# Editing a nanobody against a plasmid stability protein

The target is a plasmid stability protein from Candidatus Scalindua japonica.

Target sequence: MSKVLTIRLPEDIESKIRIKARLKHRSVSEQIKKYIYEAMISEENPDLPLRFIRETLEAKAEIEAGLGTEYEFGTIK

Starting nanobody, numbered sequentially along the chain: QVQLAESGGGLVQPGGSLRLSCSASGGNFDRLIMGWYRQAPGKQRELVASIGPGKSTKTNYADSVKGRFTISRDNVEKRVYLEMNNLKPEDTAVYYCNAITVIPNYWGQGTQVTVSS

Co-folded model of the target and the binder:
């Protein structure tokens, strides 16, 4: 079940997030979630390079946005 | 809820090869970041290799195994492999399969690899 959290960000940070989201063709909400996931995975897995985490989550973000991705083996039905 | 089981460990001479396999059940396999860690006696567990989700071609290797080990995944069979070539005594360890969600990480029970004459 998804929950809503509200945060206040400095204007310069908010602007940088909007720019990144626009460049990556995703919503501001999706961009914020990606940053949060990157941080949490990095904290739990100190041996993984951040670049590896960021690049692998880019593909995951595209799947979650529904950009024409089909299930590779989820088509059992 | 991801369950992992490693296989393929054993005793091999220096210069030999082994292929480790990790089977996964539960969860959404193709969305997991998968990895192999190893722990030798008296040492901390260390990352050996990792591979991104789905059809991602992104891999990451520890410097000590680059060029000798190859990680791969089979999303149909829900398996991750570690092909280990030119094995050295320093590669002797218990090897663990690992699956990464945001939280938590999932671990197998480990498979022993021993490289000795």
């Amino acid at each position: 079940m998804s929950k809503v959290l509200t945060i206040r960000l400095p204007e310069d940070i908010e602007s940088k997030i909007r720019i990144k989201a626009r460049l990556k063709h995703r919503s501001v909400s999706e961009q914020i979630k990606k940053y949060i996931y990157e941080a949490m995975i990095s904290e739990e897995n100190p041996d993984l390079p951040l670049r590896f985490i960021r690049e692998t989550l880019e593909a995951k973000a595209e799947i979650e946005a529904g950009l024409g991705t089909e299930y590779e083996f989820g088509t059992i039905k | 809820q991801v369950q992992l089981a490693e296989s393929g460990g054993g005793l091999v001479q220096p210069g030999g090869s082994l292929r480790l396999s990790c089977s996964a059940s539960g969860g959404n396999f193709d969305r997991l970041i998968m990895g192999w860690y190893r722990q030798a006696p008296g040492k901390q567990r260390e990352l050996v290799a990792s591979i991104g989700p789905g059809k991602s071609t992104k891999t990451n290797y520890a410097d000590s195994v680059k060029g000798r080990f190859t990680i791969s995944r089979d999303n149909v069979e829900k398996r991750v492999y570690l092909e280990m070539n030119n094995l050295k005594p320093e590669d002797t360890a218990v090897y663990y399969c690992n699956a990464i969600t945001v939280i938590p990480n999932y671990w197998g029970q480990g498979t022993q690899v021993t490289v000795s004459s």

All structures and effects here come from computation, not from experiment.

## Candidate 1

With arginine in place of the binder's Ile33, arginine in place of Lys55 and lysine in place of Ile103, affinity is expected to fall sharply. Originally, Ile33 in CDR1 rests on target Phe52 and Ile103 in CDR3 on target Met40, while Lys55 has no stable partner. The candidate cannot be placed reliably, possibly because two hydrophobic contacts now carry charges.

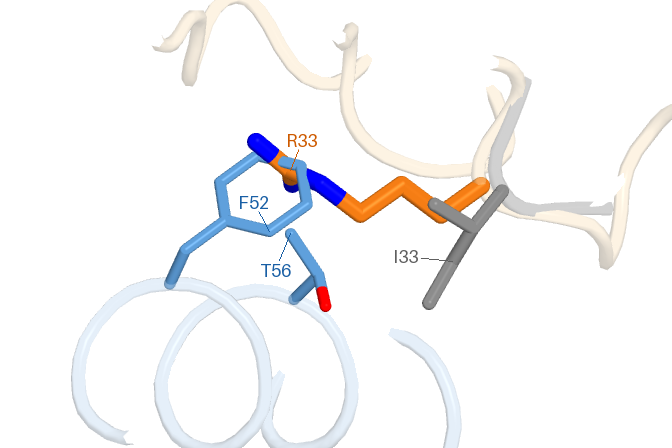
Arginine in place of Ile33, overlaid on the earlier pose near target Phe52 and Thr56, with the old side chain gray, the new orange and the target blue. Dashes in these pictures mark polar contacts in a single prediction; the text counts only contacts that most of the models share.

## Candidate 2

Predicted binding with glutamate in place of Asp30, phenylalanine in place of Gly52 and threonine in place of Asn105 worsens greatly. Asp30 has no lasting contact, Gly52 grazes target Phe52 and Thr56, and Asn105 hydrogen-bonds to target Asn45. Threonine may not reach that partner, but no dependable complex emerges to test the idea.

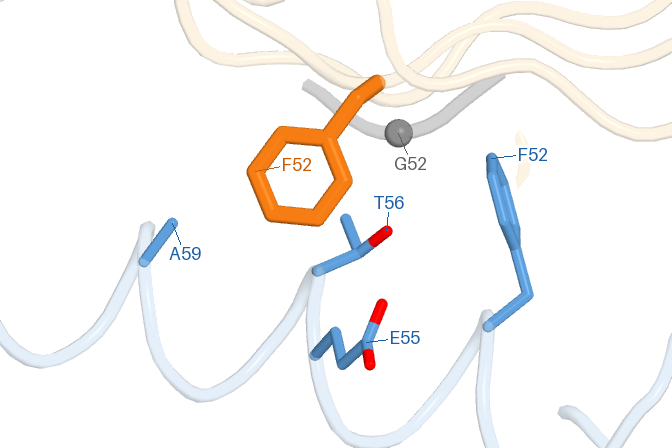
Phenylalanine in place of binder Gly52, near target Phe52, Glu55, Thr56 and Ala59.

## Candidate 3

With serines in place of Arg31, Lys55 and Thr101, modelled binding is about the same as for the starting design. Ser31 meets target Lys60 more fully than arginine does, position 55 stays free, and position 101 still brushes target Ile41. Binder Ile33 also gains target Thr56. None of the replaced side chains seems essential, and the starting design stays.

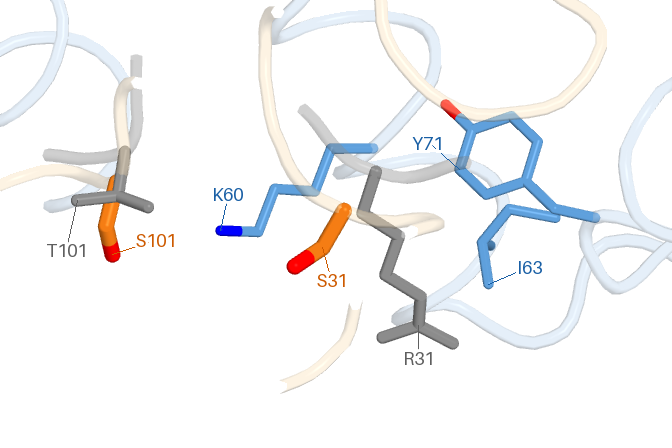
Serines in place of Arg31 and Thr101, with target Lys60, Ile63 and Tyr71.

## Candidate 4

Given leucine in place of Phe29, glycine in place of Ile33 and leucine in place of Val102, affinity is predicted to decrease. Phe29 makes no steady contact, but Ile33 covers target Phe52, and Val102 sits against target Tyr37 and Met40. The new arrangement is uncertain. Removing one hydrophobic side chain and enlarging another could each spoil the fit.

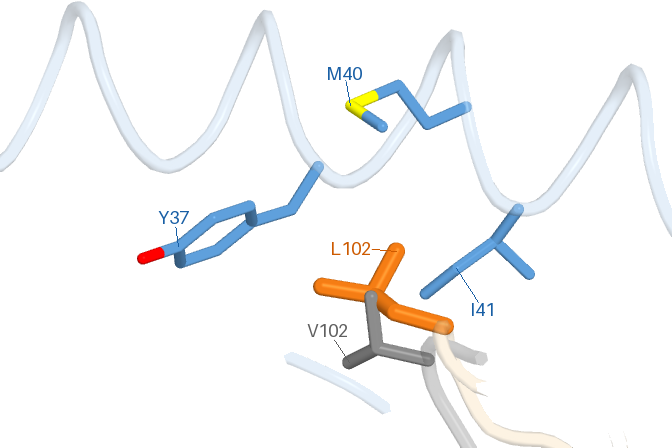
Leucine in place of Val102, near target Tyr37, Met40 and Ile41.

## Candidate 5

Computed binding with isoleucine in place of Asp30, valine in place of Gly52 and serine in place of Pro53 worsens. Of the original three, only Pro53 makes a substantial contact, with target Thr56. No trustworthy placement results; replacing a neighbouring glycine and proline together may reshape CDR2.

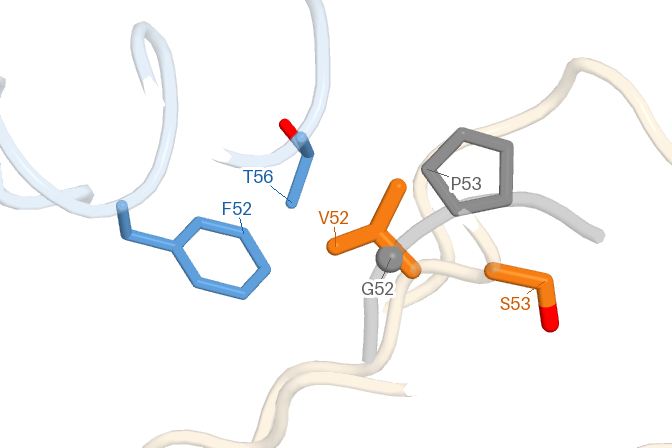
Valine in place of Gly52 and serine in place of Pro53, overlaid on the earlier pose near target Phe52 and Thr56.

## Candidate 6

With glutamate in place of Arg31, threonine in place of Pro53 and valine in place of Lys58, predicted binding is stronger than for the starting design. Val58 keeps the lysine's contacts with target Phe52, Glu55 and Thr56, and may cover them more cheaply with no charge to desolvate. Thr53 only skims target Thr56 and Lys60, Glu31 loses arginine's faint contact with that lysine, and binder Ile33 picks up target Thr56. All three edits carry forward.

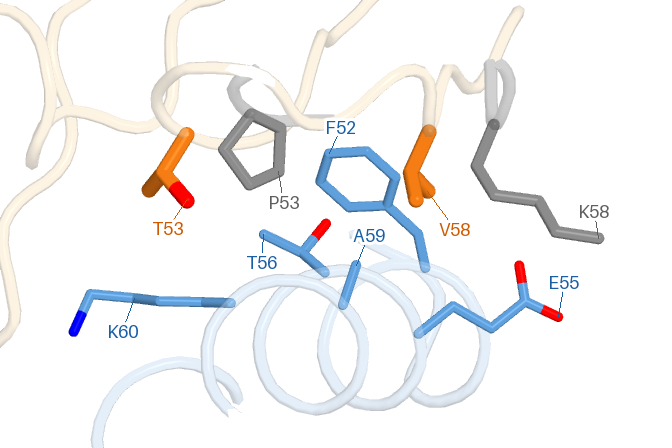
Valine in place of Lys58 and threonine in place of Pro53, near target Phe52, Glu55, Thr56 and Lys60.

## Candidate 7

With glycine in place of Ser50, leucine in place of Thr101 and glutamine in place of Asn105, affinity is expected to drop. Gly50 gives up most of serine's contact with target Phe52, and Leu101 loses a marginal one with target Ile41. Gln105 keeps the hydrogen bond to target Asn45 and adds another to the backbone of target Glu44, apparently too little to compensate.

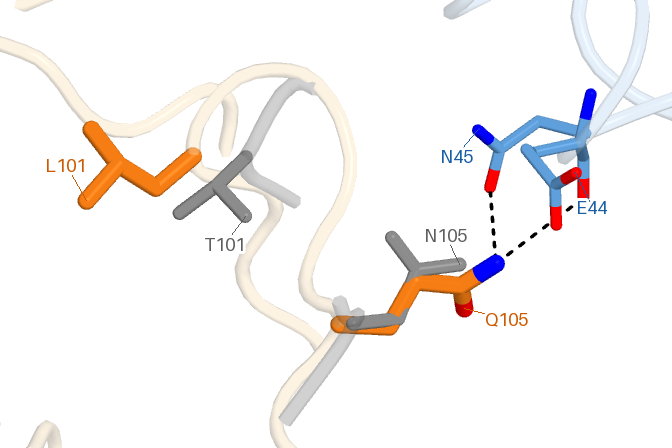
Glutamine in place of Asn105 and leucine in place of Thr101, with target Glu44 and Asn45.

## Candidate 8

Modelled binding with isoleucine in place of Lys55, phenylalanine in place of Thr59 and asparagine in place of Ile100 weakens. Ile55 improves on lysine's slight contact with target Ile63, position 59 still grazes target Phe52, and binder Ile33 gains target Ile41. But where Ile100 leans on target Asn45, the polar Asn100 merely brushes it and target Ile41, a loss that may outweigh the gains.

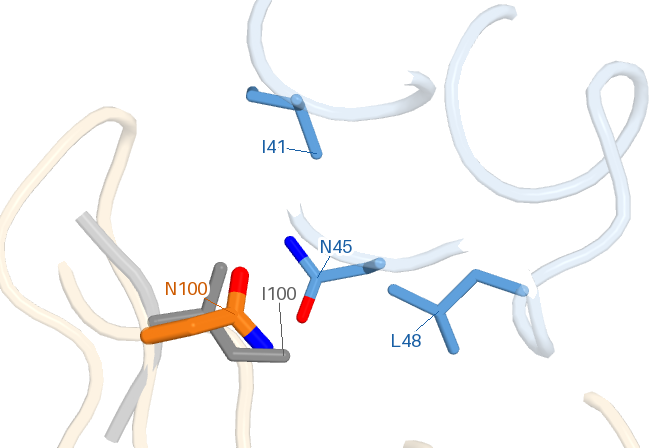
Asparagine in place of Ile100, near target Ile41, Asn45 and Leu48.

## Candidate 9

With lysine back in place of Val58, predicted binding is weaker than for the best design so far. Lysine retains target Phe52 and Glu55 but loses Thr56. This reversal isolates valine's contribution: a compact, nonpolar side chain seems to suit this helix face better than a flexible cation, even beside a glutamate.

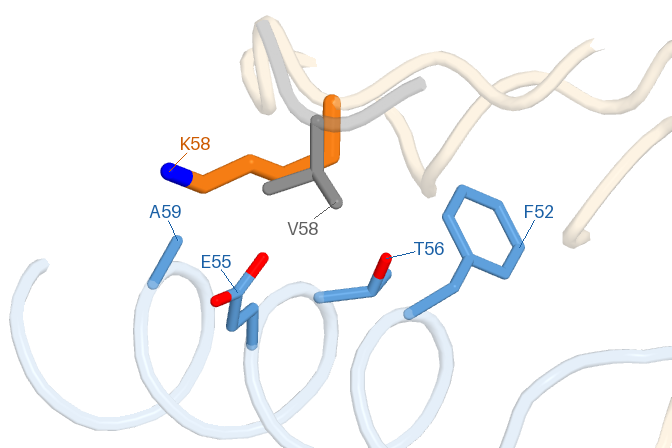
Lysine in place of Val58, near target Phe52, Glu55, Thr56 and Ala59.

## Candidate 10

Given serine in place of Pro104, affinity is predicted to increase. Neither residue holds a contact with the target, but binder Val102 now reaches target Ile41 as well as Tyr37 and Met40. Releasing proline's backbone constraint may let CDR3 settle onto this hydrophobic patch. The edit is kept.

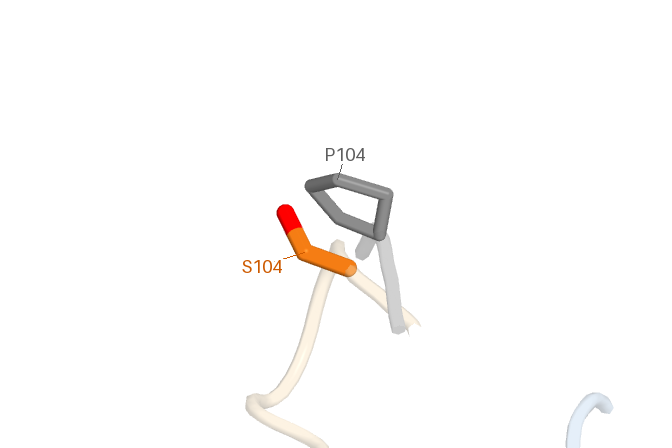
Serine in place of Pro104, with no target residue close enough to draw.

## Candidate 11

Computed binding with tyrosine in place of Ile33, leucine in place of Lys55 and isoleucine in place of Thr59 deteriorates sharply. In the best design so far, Ile33 lies against target Phe52 and Thr56, Lys55 against target Ile63, and Thr59 at the edge of target Phe52. The candidate finds no convincing orientation. Crowding by the tyrosine ring is plausible, though not isolated.

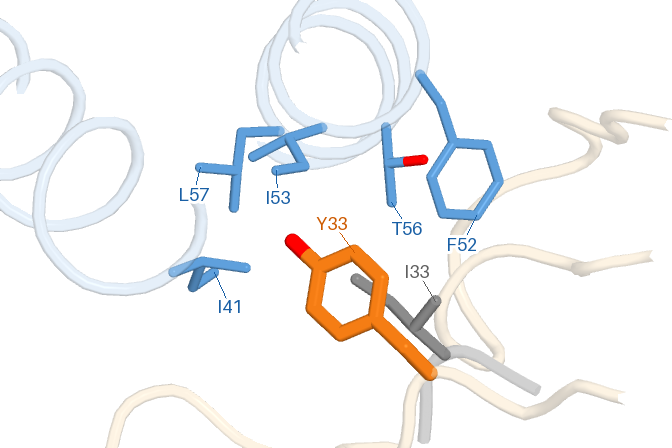
Tyrosine in place of Ile33, near target Ile41, Phe52 and Thr56.

## Candidate 12

With leucine in place of Ile33, predicted binding is far weaker than for the best design so far. Leucine keeps target Phe52 and Thr56 and even adds Ile41, but the salt bridge that binder Glu31 has by now formed with target Lys60 disappears. Moving the side chain's branch point may shift CDR1, although the contacts hardly explain so large a loss.

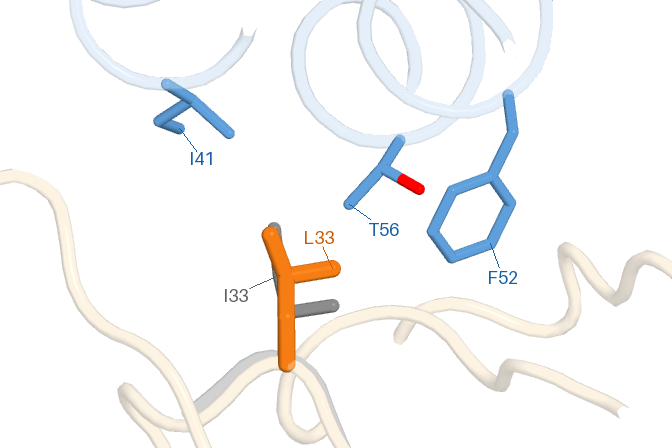
Leucine in place of Ile33, near target Ile41, Phe52 and Thr56.

## Candidate 13

With methionine in place of Asp30 and leucines in place of Thr59 and Val102, affinity is expected to fall steeply. Asp30 and Thr59 offer little contact, whereas Val102 nestles among target Tyr37, Met40 and Ile41. As in candidate 4, a design carrying Leu102 has no reliable binding geometry. Leucine may be too long here, but neither candidate tests it alone.

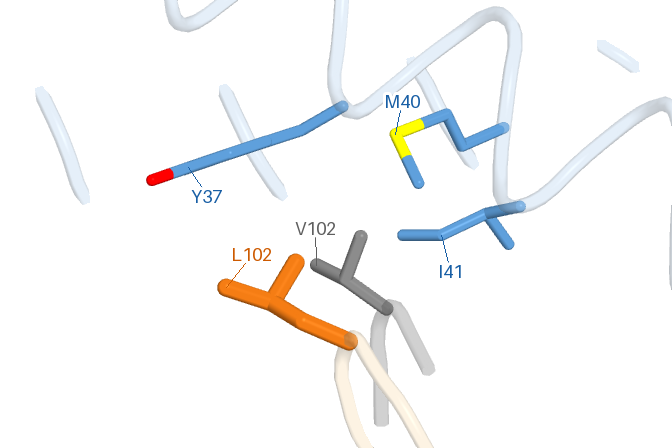
Leucine in place of Val102, overlaid on the earlier pose near target Tyr37, Met40 and Ile41.

## Candidate 14

Modelled binding with tyrosine in place of Ile51 worsens. Both residues only graze target Phe52, so the contacts offer no explanation. This position usually faces into a nanobody's fold, where a large ring could disturb the base of CDR2.

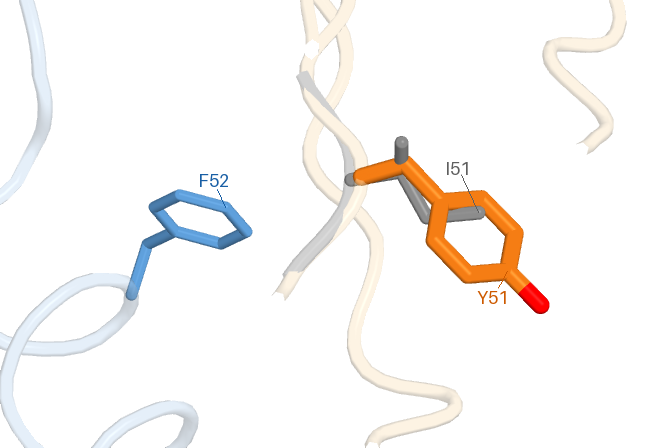
Tyrosine in place of Ile51, near target Phe52.

## Candidate 15

With phenylalanine in place of Gly52, lysine in place of Thr53 and threonine in place of Ser56, predicted binding is weaker than for the best design so far. The new ring spreads across target Thr56, Ala59 and Lys60, well beyond glycine's reach. Lys53, however, loses the hold that threonine now has on target Thr56, while binder position 56 still skims target Ala59. The ring may displace its neighbour, or the new lysine may be repelled by target Lys60.

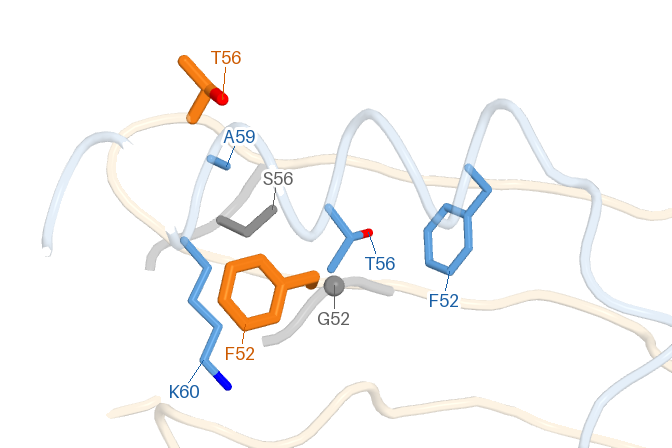
Phenylalanine in place of binder Gly52 and threonine in place of Ser56, near target Phe52, Thr56, Ala59 and Lys60.

## Candidate 16

Given valine in place of Ile51, tyrosine in place of Lys55 and lysine in place of Asn105, affinity is predicted to rise. Tyr55 keeps target Ile63 and adds Lys60, plausibly offering that lysine an aromatic face instead of a like charge. Position 105 trades its hydrogen bond to target Asn45 for one to the backbone of target Glu44. Val51 remains marginal to target Phe52, and binder Ile100 loses target Asn45. The three edits carry forward, their shares of the gain unresolved.

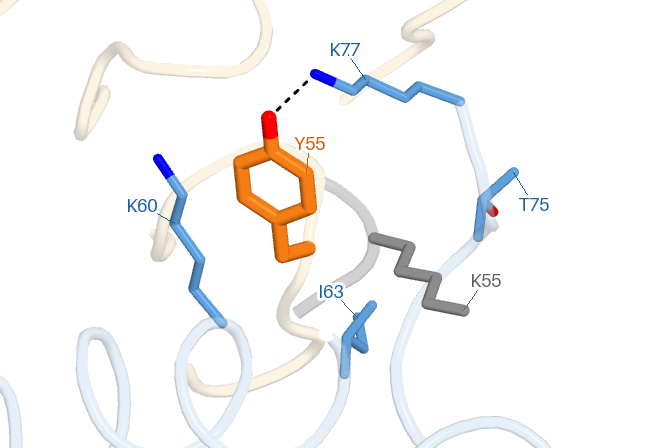
Tyrosine in place of Lys55, with the old binder overlaid on the new pose, near target Lys60, Ile63, Thr75 and Lys77.

## Candidate 17

Computed binding with asparagine in place of Thr57 holds about level. Neither small polar side chain engages the target steadily, which fits the indifference. The edit is not kept.

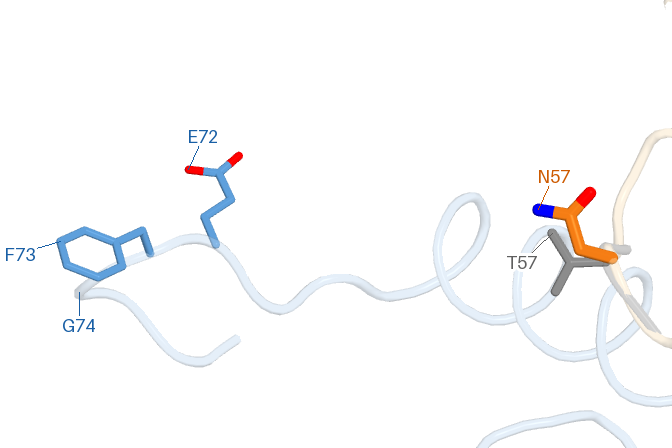
Asparagine in place of Thr57, with target Glu72, Phe73 and Gly74.

## The best design and what the target favors

Candidate 16, which inherits the edits of candidates 6 and 10, is the best overall. It is predicted to bind far better than the start, with moderate confidence in the modelled interface.

Final sequence: QVQLAESGGGLVQPGGSLRLSCSASGGNFDELIMGWYRQAPGKQRELVASVGTGYSTVTNYADSVKGRFTISRDNVEKRVYLEMNNLKPEDTAVYYCNAITVISKYWGQGTQVTVSS

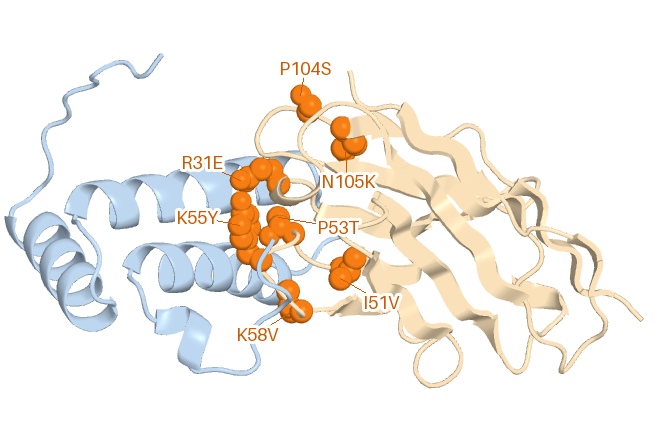
The final complex, target pale blue and binder pale orange, with side chains that differ from the start as orange spheres.

The predictions favor compact, branched hydrophobic side chains against the target's helices: binder Ile33 and Val58 on target Phe52 and Thr56, and binder Val102 on target Tyr37, Met40 and Ile41, apparently helped by serine rather than proline at 104. Binder Ser50 and Asn60 also surround target Phe52, binder Thr53 meets target Thr56, and framework Leu47 covers the target's loop at Asp47 and Leu48.

Around this core, the favored design offers target Lys60 an acidic partner, Glu31, and an aromatic one, Tyr55, which also covers target Ile63. Binder Lys105 donates a hydrogen bond to the backbone of target Glu44. These preferences are less certain, since each arrives with other edits.

The predictions argue against leucine at binder position 33, lysine at 58 and tyrosine at 51 and, more tentatively, against other replacements of Ile33 or anything larger at Gly52 or Val102. They seem to reward a close fit in the core more than added bulk or extra contacts.